# Designing an antibody against a DUF982 domain-containing protein

Our target is a DUF982 domain-containing protein from the Rhizobium/Agrobacterium group.

Target sequence: MKKRVMSDPNWPEPVIITVGRRSPEIIRTPAEALIYLTNKWPGARNERYRTATEFCSAALRRQVDAASARETFLSAALEAGMLQ

Starting antibody Fv: VH: QVQLVESGGGVVRPGRSLRLSCAASGFTFSDSSMNWVRQAPGKGLEWVAYISFDSRLKYYRDSVKGRFTISRDDSKNTLYLQMNSLRTEDTAVYYCARDHWTSNRRTGNREYMDVWGLGTTVTVSS VL: DIVMTQSPLSLSVTPGEPASISCRSSQSLLFINGNNYLDWYLQKPGHSPQLLIYLASNRFSGVPDRFSGSGSGTEYTLKISRVEAEDVGVYYCMQSVETPLTFGQGTKLEIK

Here is the predicted structure of the unmutated complex.
Amino acid sequence: MKKRVMSDPNWPEPVIITVGRRSPEIIRTPAEALIYLTNKWPGARNERYRTATEFCSAALRRQVDAASARETFLSAALEAGMLQ
Amino acid sequence: QVQLVESGGGVVRPGRSLRLSCAASGFTFSDSSMNWVRQAPGKGLEWVAYISFDSRLKYYRDSVKGRFTISRDDSKNTLYLQMNSLRTEDTAVYYCARDHWTSNRRTGNREYMDVWGLGTTVTVSS
Amino acid sequence: DIVMTQSPLSLSVTPGEPASISCRSSQSLLFINGNNYLDWYLQKPGHSPQLLIYLASNRFSGVPDRFSGSGSGTEYTLKISRVEAEDVGVYYCMQSVETPLTFGQGTKLEIK
């Protein structure tokens, strides 16, 4: 019997999140990004944030590729000033 | 007042096409993801298709993939469902439904269908 | 696809008495963020569906507090503490943890 399995593929290049004086956080996968967006996101929860959550969730279900999810997460983080 | 009004239903023979429209008013349409949900006569609810607020994600139930296309025109505040190669099992009332998006630490990121239209009837019969 | 199974499929209730509807899923509706993606809808006769409960237990705005939802994982319950005449209709559970979104078969509630 074949089941649909969630996947959490590593990004070839991690995203490094830097917020104020906090230690940098290294985000390597769509699942890690989704947990960060849900539980730790200090910025506005705007359109780019929403797109990042949607794409990271879709990547876990293999409905979009992990690279697309990474791009949306980078875009939200850049807009929020969280990249070095 | 928030409102969704479907149109474009009708009676057609199998193999024909219909285009359903869903006109939105009373809210910022471009902020909402949208669904089509159908209900065959005397039967339960069946999800058909989804389109994200920015149109970058579209999902379909398997039985309509390749035949139905969901789309939106934000300048007209209108959601569409293009239905090709219609079959008798597509006979139903078709509802459009707005997804309300919420985001907080307790509930997470969630969409739920909070506003529904009145429905438009599609009948596919030989 | 996640199969949603409701029980009972039909209820007949005396006004003022409680009602309880169960919903079971073929797979867990718990997502990695800790939420159970189970919603409840009511379709009154001749009307479109309306949202009652989202994320298993949250009452939607304007829904009377006699409605409550509970459950986790694969088992969920909608309770009406005291049924009123306006509560008649068909109740559906729906999962939104993955596509395709899927509904239960519906539970028809009638007044005795």

Structures and binding changes alike come from a computational model judging predicted interfaces, not from measurement.

## The heavy-chain loops around target Arg45 and Arg50

We begin in CDR-H3 with H:Asn109Asp, which ranks higher than the starting antibody. (H: and L: mark the heavy and light chains, each numbered sequentially; target residues have no prefix.) The asparagine hydrogen-bonds to Tyr49. Aspartate keeps that bond, packs against the tyrosine and adds a salt bridge to Arg45, although H:Tyr59 loses its hydrogen bond to Gln63. The likely benefit is a negative charge beside an arginine, with almost no change in shape. This design becomes the parent sequence, the one we build on and compare against.

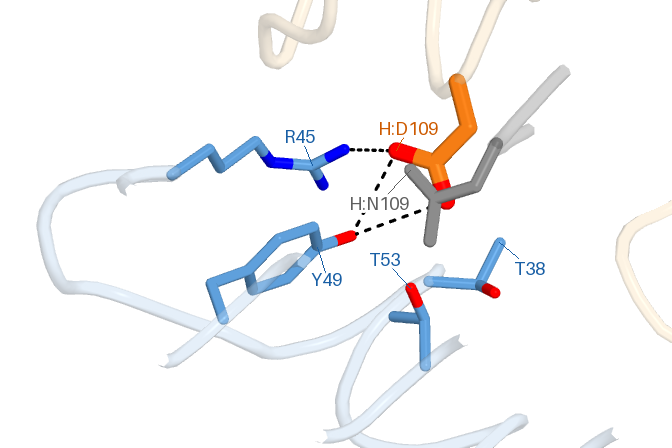
H:Asn109Asp, with the old side chain in gray, the new one in orange, and target Thr38, Arg45, Tyr49 and Thr53 in blue. Throughout, dashed lines are the polar contacts of just the one model drawn; the discussion ignores those that don't recur across predictions.

Next is H:Phe53Trp/H:Ser103Asp, and it ranks far lower. In the parent sequence, H:Phe53 of CDR-H2 lies against Glu47, Arg50 and Glu54 along a target helix, while H:Ser103 of CDR-H3 hydrogen-bonds to Arg45. The model cannot place the mutant reliably, so we have no new contacts to inspect. Tryptophan may be too bulky for this spot, but either mutation could be responsible.

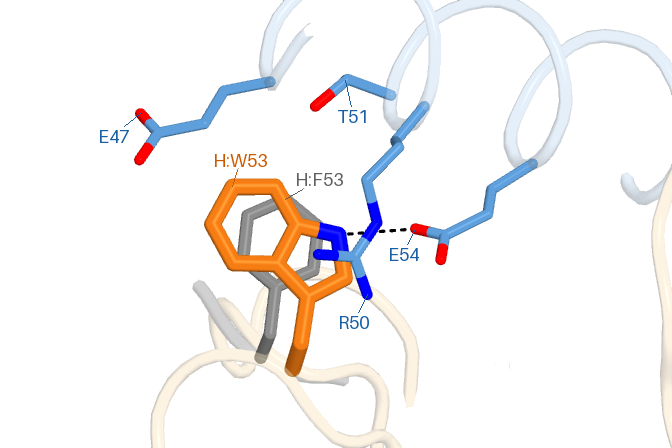
H:Phe53Trp beside target Glu47, Arg50, Thr51 and Glu54.

H:Trp101Val/L:Thr99Val also ranks far lower, and its binding geometry is uncertain. The CDR-H3 tryptophan normally rests against Tyr49 and Arg50, and the CDR-L3 threonine hydrogen-bonds to Gln63. Valine offers neither a broad ring nor a hydroxyl, so it plausibly gives up something at both sites.

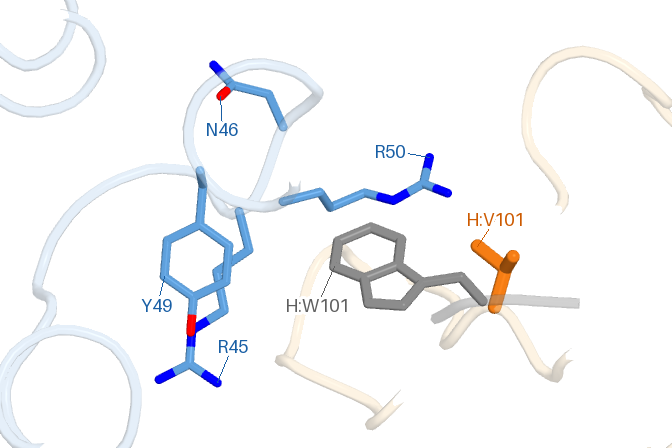
H:Trp101Val with target Arg45, Asn46, Tyr49 and Arg50.

## The light chain at target Arg61, and the neighboring heavy-chain loops

Now take L:Val97Glu/L:Thr99Pro, both in CDR-L3. This design ranks higher. The valine hydrogen-bonds to Arg61 through a backbone contact; glutamate preserves that and adds salt bridges to Arg4 and Arg61. Proline gives up the threonine's bond to Gln63 and only grazes Arg61. Nearby, L:Glu98 gains a salt bridge to Arg4, and L:Phe31 picks up packing against Leu60. Charge pairing is an attractive explanation, though proline may also help by stiffening the loop. We carry both mutations forward.

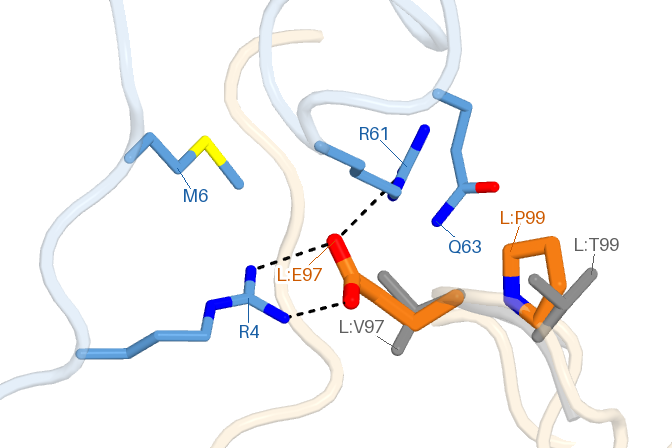
L:Val97Glu/L:Thr99Pro with target Arg4, Met6, Arg61 and Gln63.

Back in CDR-H3, H:Ser103Thr/H:Asp109Tyr ranks far lower than this new parent sequence. Both original residues engage Arg45, the serine by a hydrogen bond and the aspartate by a salt bridge. No dependable structure emerges for the mutant. Tyrosine cannot supply the negative charge, and threonine's extra methyl might crowd the site, but we cannot separate those effects.

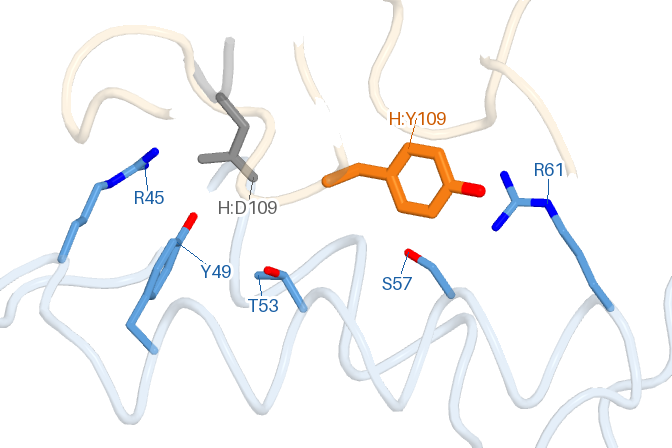
H:Asp109Tyr laid onto the earlier design's pose, with target Arg45, Tyr49, Thr53, Ser57 and Arg61.

With H:Phe53Asn/L:Phe31Tyr, the design again ranks far lower, and its position on the target is unresolved. Asparagine removes the ring that lies along the helix at Arg50. L:Phe31, in CDR-L1, sits among Met6, Leu34, Ser57, Leu60 and Arg61. Much of that patch is nonpolar, so an added hydroxyl could be costly to bury.

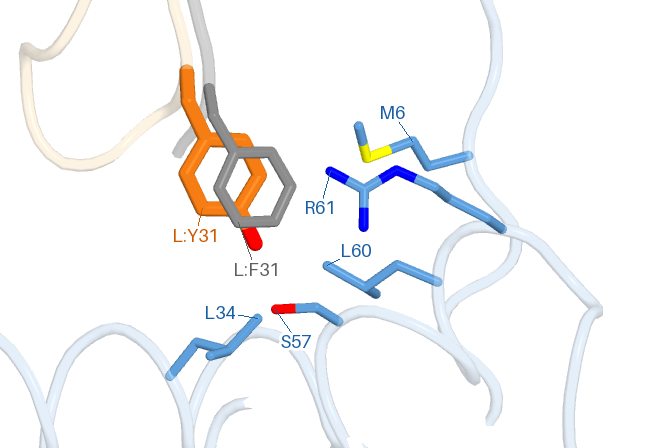
L:Phe31Tyr overlaid on the earlier pose, among target Met6, Leu34, Ser57, Leu60 and Arg61.

What about L:Glu97Val/L:Glu98Leu? It ranks lower. Valine retains the backbone hydrogen bond with Arg61 but loses the salt bridges to Arg4 and Arg61. Leucine packs against those same arginines, without the bridge that L:Glu98 makes to Arg4. The loop still touches the target, which suggests that nonpolar contact is a poor substitute for negative charge here.

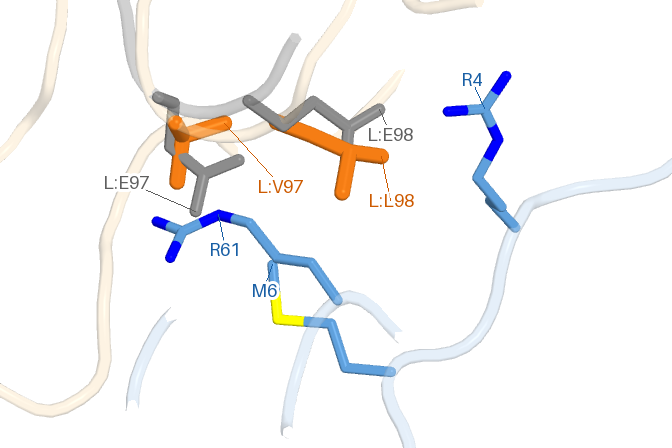
L:Glu97Val/L:Glu98Leu near target Arg4, Met6 and Arg61.

On the heavy chain, H:Ser33Asp/H:Tyr50Val ranks far lower. The CDR-H1 serine hydrogen-bonds to target Arg50, while the CDR-H2 tyrosine just brushes Glu54. You might expect aspartate to suit that arginine, yet the model finds no convincing arrangement. Perhaps the acid comes too near Glu54, or perhaps the tyrosine supports the antibody's own loops.

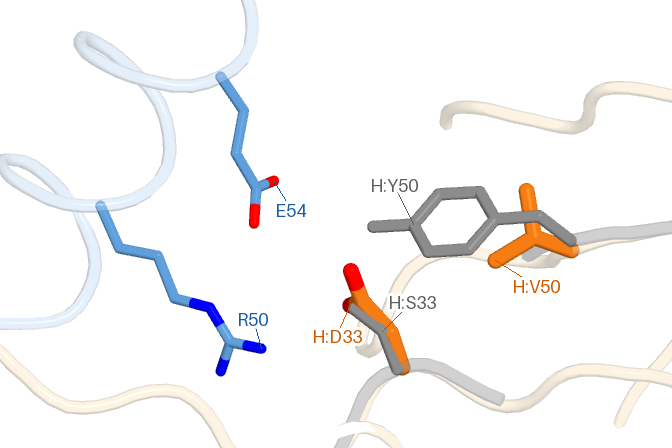
H:Ser33Asp/H:Tyr50Val placed on the earlier pose, with target Arg50 and Glu54.

The single mutation L:Glu98Gln leaves the ranking about the same. Glutamine still packs against Arg61 but loses the salt bridge to Arg4, so that bridge appears dispensable. This hints that L:Glu97 is the more important acid in CDR-L3, although leucine at L:98 is never tested alone. The parent sequence keeps its glutamate.

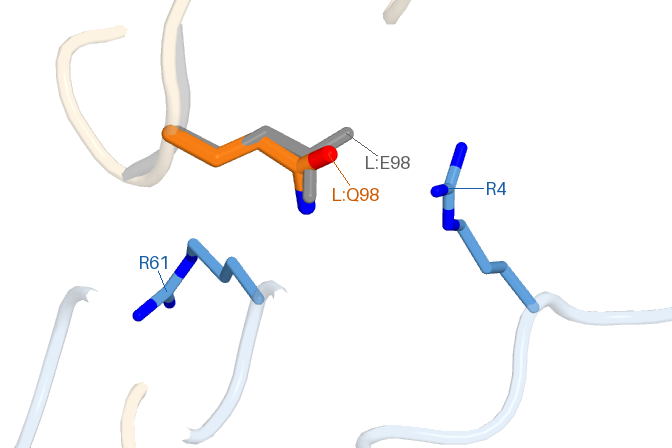
L:Glu98Gln alongside target Arg4 and Arg61.

## In and around the target helix bearing Arg50 and Glu54

In CDR-H2, H:Phe53Met/H:Asp54Leu ranks far lower and yields no trustworthy complex. Methionine replaces the flat ring against Glu47, Arg50 and Glu54 with a flexible chain. Leucine removes a negative charge close to Glu54, which sounds helpful, but it cannot make the aspartate's hydrogen bond to Thr51. Any relief from repulsion seems to be outweighed.

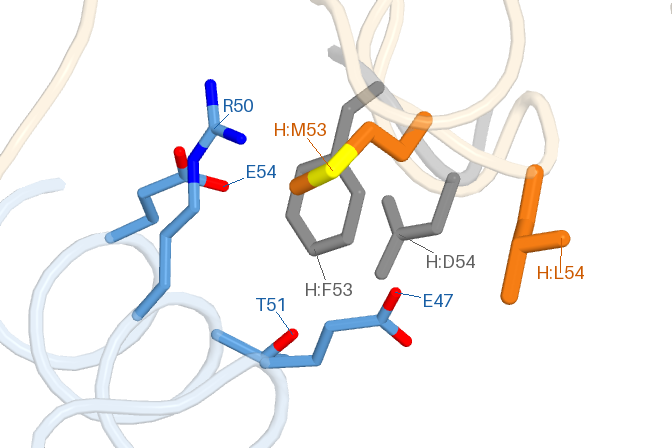
H:Phe53Met/H:Asp54Leu superimposed on the earlier pose, with target Glu47, Arg50, Thr51 and Glu54.

The CDR-H3 pair H:Trp101Tyr/H:Arg105Leu ranks lower. Tyrosine keeps the tryptophan's contact with Arg50 but not with Tyr49. Leucine packs against Arg45, replacing the arginine's hydrogen bond to the backbone of Trp41. Elsewhere, H:Glu111 gains a salt bridge to Arg50 and L:Ile32 meets Leu60, while L:Asn33 loses touch with Thr38. The gains apparently fail to compensate, and either the smaller ring or the missing backbone bond could explain the drop.

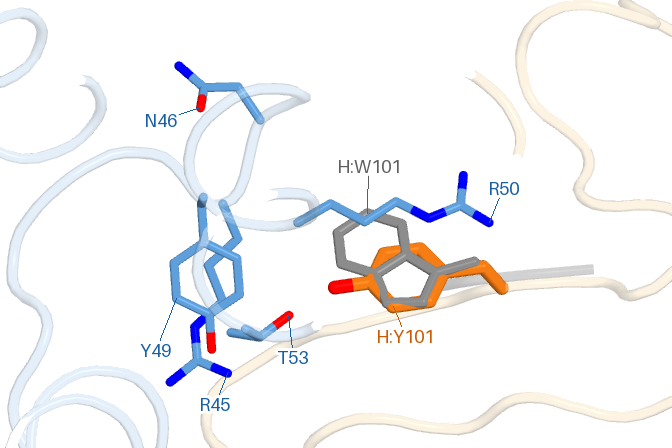
H:Trp101Tyr with target Arg45, Asn46, Tyr49, Arg50 and Thr53.

Now consider H:Asp99Asn/L:Leu101Asn, in CDR-H3 and CDR-L3, which ranks higher. The aspartate has only a glancing contact with Arg50, and neither the leucine nor either new asparagine touches the target consistently. The gains appear elsewhere: H:Asp109 packs against Tyr49 again, and H:Glu111 forms a salt bridge with Arg50. Removing an acid may free that arginine to pair with H:Glu111, or the loops may settle differently. We cannot credit either mutation alone, and both join the parent sequence.

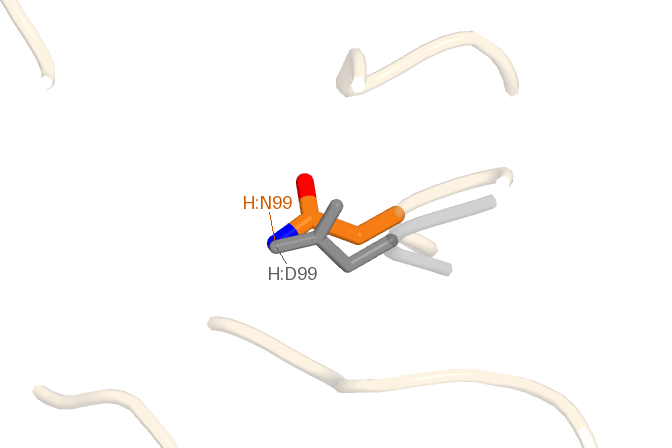
H:Asp99Asn, with no target residue close enough to be drawn.

Against that updated parent sequence, H:Trp101Asp/L:Asn33Lys ranks far lower. The tryptophan covers Tyr49 and Arg50, and the CDR-L1 asparagine sits against Thr38; where their replacements go, the model cannot say with confidence. Lysine may contribute, but every design that replaces this tryptophan ranks lower. That suggests its broad ring matters more than a possible charge pair with Arg50.

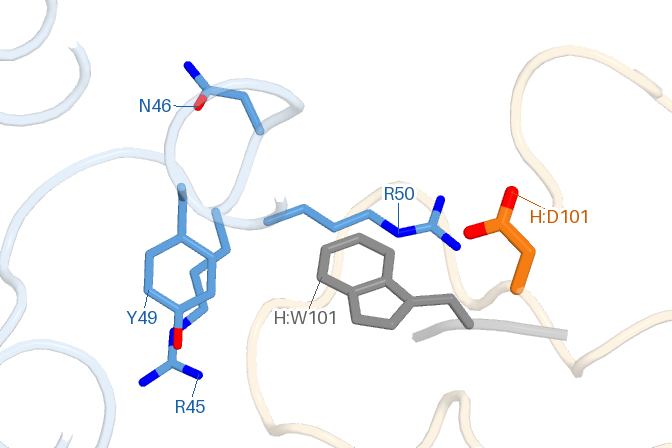
H:Trp101Asp set onto the earlier pose, near target Arg45, Asn46, Tyr49 and Arg50.

H:Asp54Tyr, on its own, ranks far lower. Tyrosine packs against Glu47, and both the hydrogen bond to Thr51 and the like-charge pairing with Glu54 disappear. Here we can assign the loss to one position. A short polar side chain that reaches Thr51 seems preferable to a bulkier one, even with a nearby charge working against it. The earlier design with leucine here fits that reading.

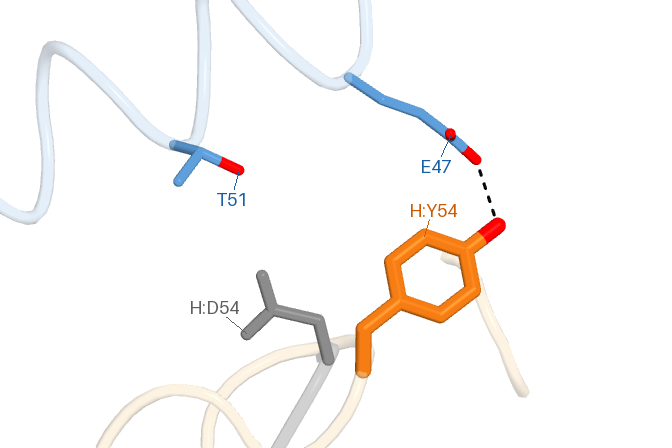
H:Asp54Tyr next to target Glu47 and Thr51.

## Serines of the heavy-chain loops

We turn to H:Ser103Tyr/L:Gln27Tyr, and find that it ranks far lower. Locally, little looks amiss. H:Tyr103 hydrogen-bonds to Arg45 and packs against it, as the serine does, and in CDR-L1, L:Tyr27 keeps the contact with Arg4 and adds Lys3. However, H:Asp109 loses its salt bridge to Arg45. The larger residue at H:103 may disturb that pairing, though the light-chain mutation cannot be ruled out.

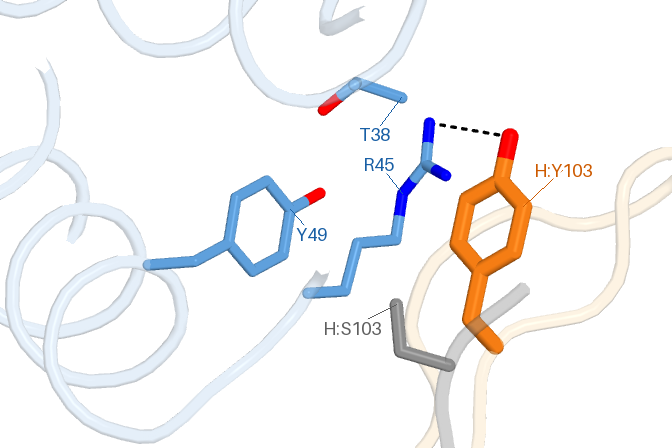
H:Ser103Tyr with target Thr38, Arg45 and Tyr49.

For H:Tyr50Arg/H:Ser52Asp, in CDR-H2, the ranking is lower. Both original residues make only faint contact with Glu54. Arginine could in principle pair with that glutamate, but it finds no lasting contact with the target. Instead, the new aspartate ends up close to Glu54, so repulsion is a plausible cost, as is the loss of the tyrosine ring.

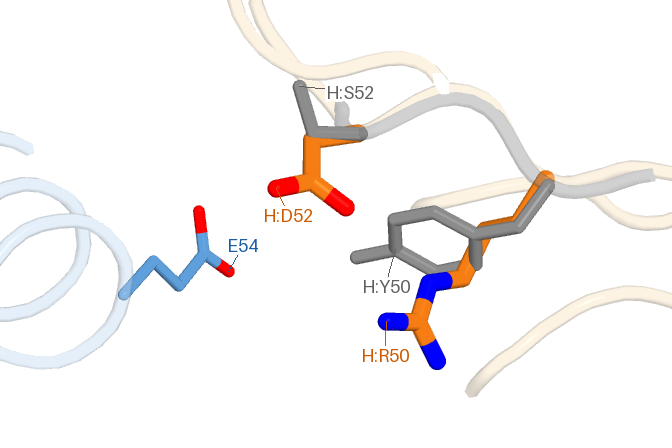
H:Tyr50Arg/H:Ser52Asp beside target Glu54.

In CDR-H1, H:Ser32Glu ranks about level with the parent sequence. Serine and glutamate both merely skim Arg50, and no salt bridge forms. An opposite charge presumably helps only when the side chain can present it to its partner. This mutation is not kept.

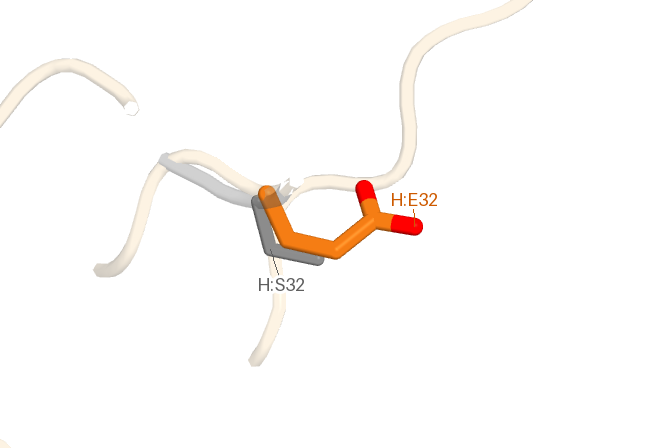
H:Ser32Glu, with no target residue near enough to show.

## What this target wants from a binder

The best design carries H:Asp99Asn/H:Asn109Asp/L:Val97Glu/L:Thr99Pro/L:Leu101Asn. It ranks far higher than the starting antibody, and its interface is predicted with confidence.

Its sequence: VH: QVQLVESGGGVVRPGRSLRLSCAASGFTFSDSSMNWVRQAPGKGLEWVAYISFDSRLKYYRDSVKGRFTISRDDSKNTLYLQMNSLRTEDTAVYYCARNHWTSNRRTGDREYMDVWGLGTTVTVSS VL: DIVMTQSPLSLSVTPGEPASISCRSSQSLLFINGNNYLDWYLQKPGHSPQLLIYLASNRFSGVPDRFSGSGSGTEYTLKISRVEAEDVGVYYCMQSEEPPNTFGQGTKLEIK

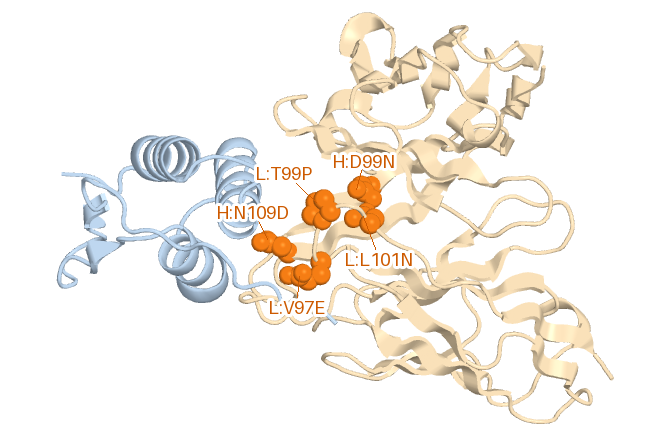
The whole final complex, with the target in pale blue, the binder in pale orange and side chains that differ from the start as orange spheres.

The predictions favor acids placed where they can actually reach the target's arginines. The clearest case is H:Asp109 against Arg45, which is tested alone. L:Glu97 against Arg61 has support from paired mutations, whereas glutamine serves about as well as glutamate at L:98. Proline at L:99 and asparagines at H:99 and L:101 belong to favored pairs despite little direct contact, and the asparagines come with a salt bridge from H:Glu111 to Arg50.

Around those charges, the predictions favor keeping the aromatic contacts: H:Trp101 on Tyr49 and Arg50, H:Phe53 along the same helix, and L:Phe31 in the patch around Leu34 and Leu60. They also favor small hydrogen-bonding residues, with H:Asp54 at Thr51, H:Ser33 at Arg50 and H:Ser103 at Arg45. Of these, only H:Asp54 is changed in isolation, so the individual importance of the others remains an inference.

The changes to avoid, on this computed evidence, are adding bulk at H:54 or H:103, replacing those aromatic rings, stripping CDR-L3 of its negative charge, and putting another acid beside Glu54. And when you judge a mutation, look at its neighbors too, because the predicted interface can change well beyond the residue you replace.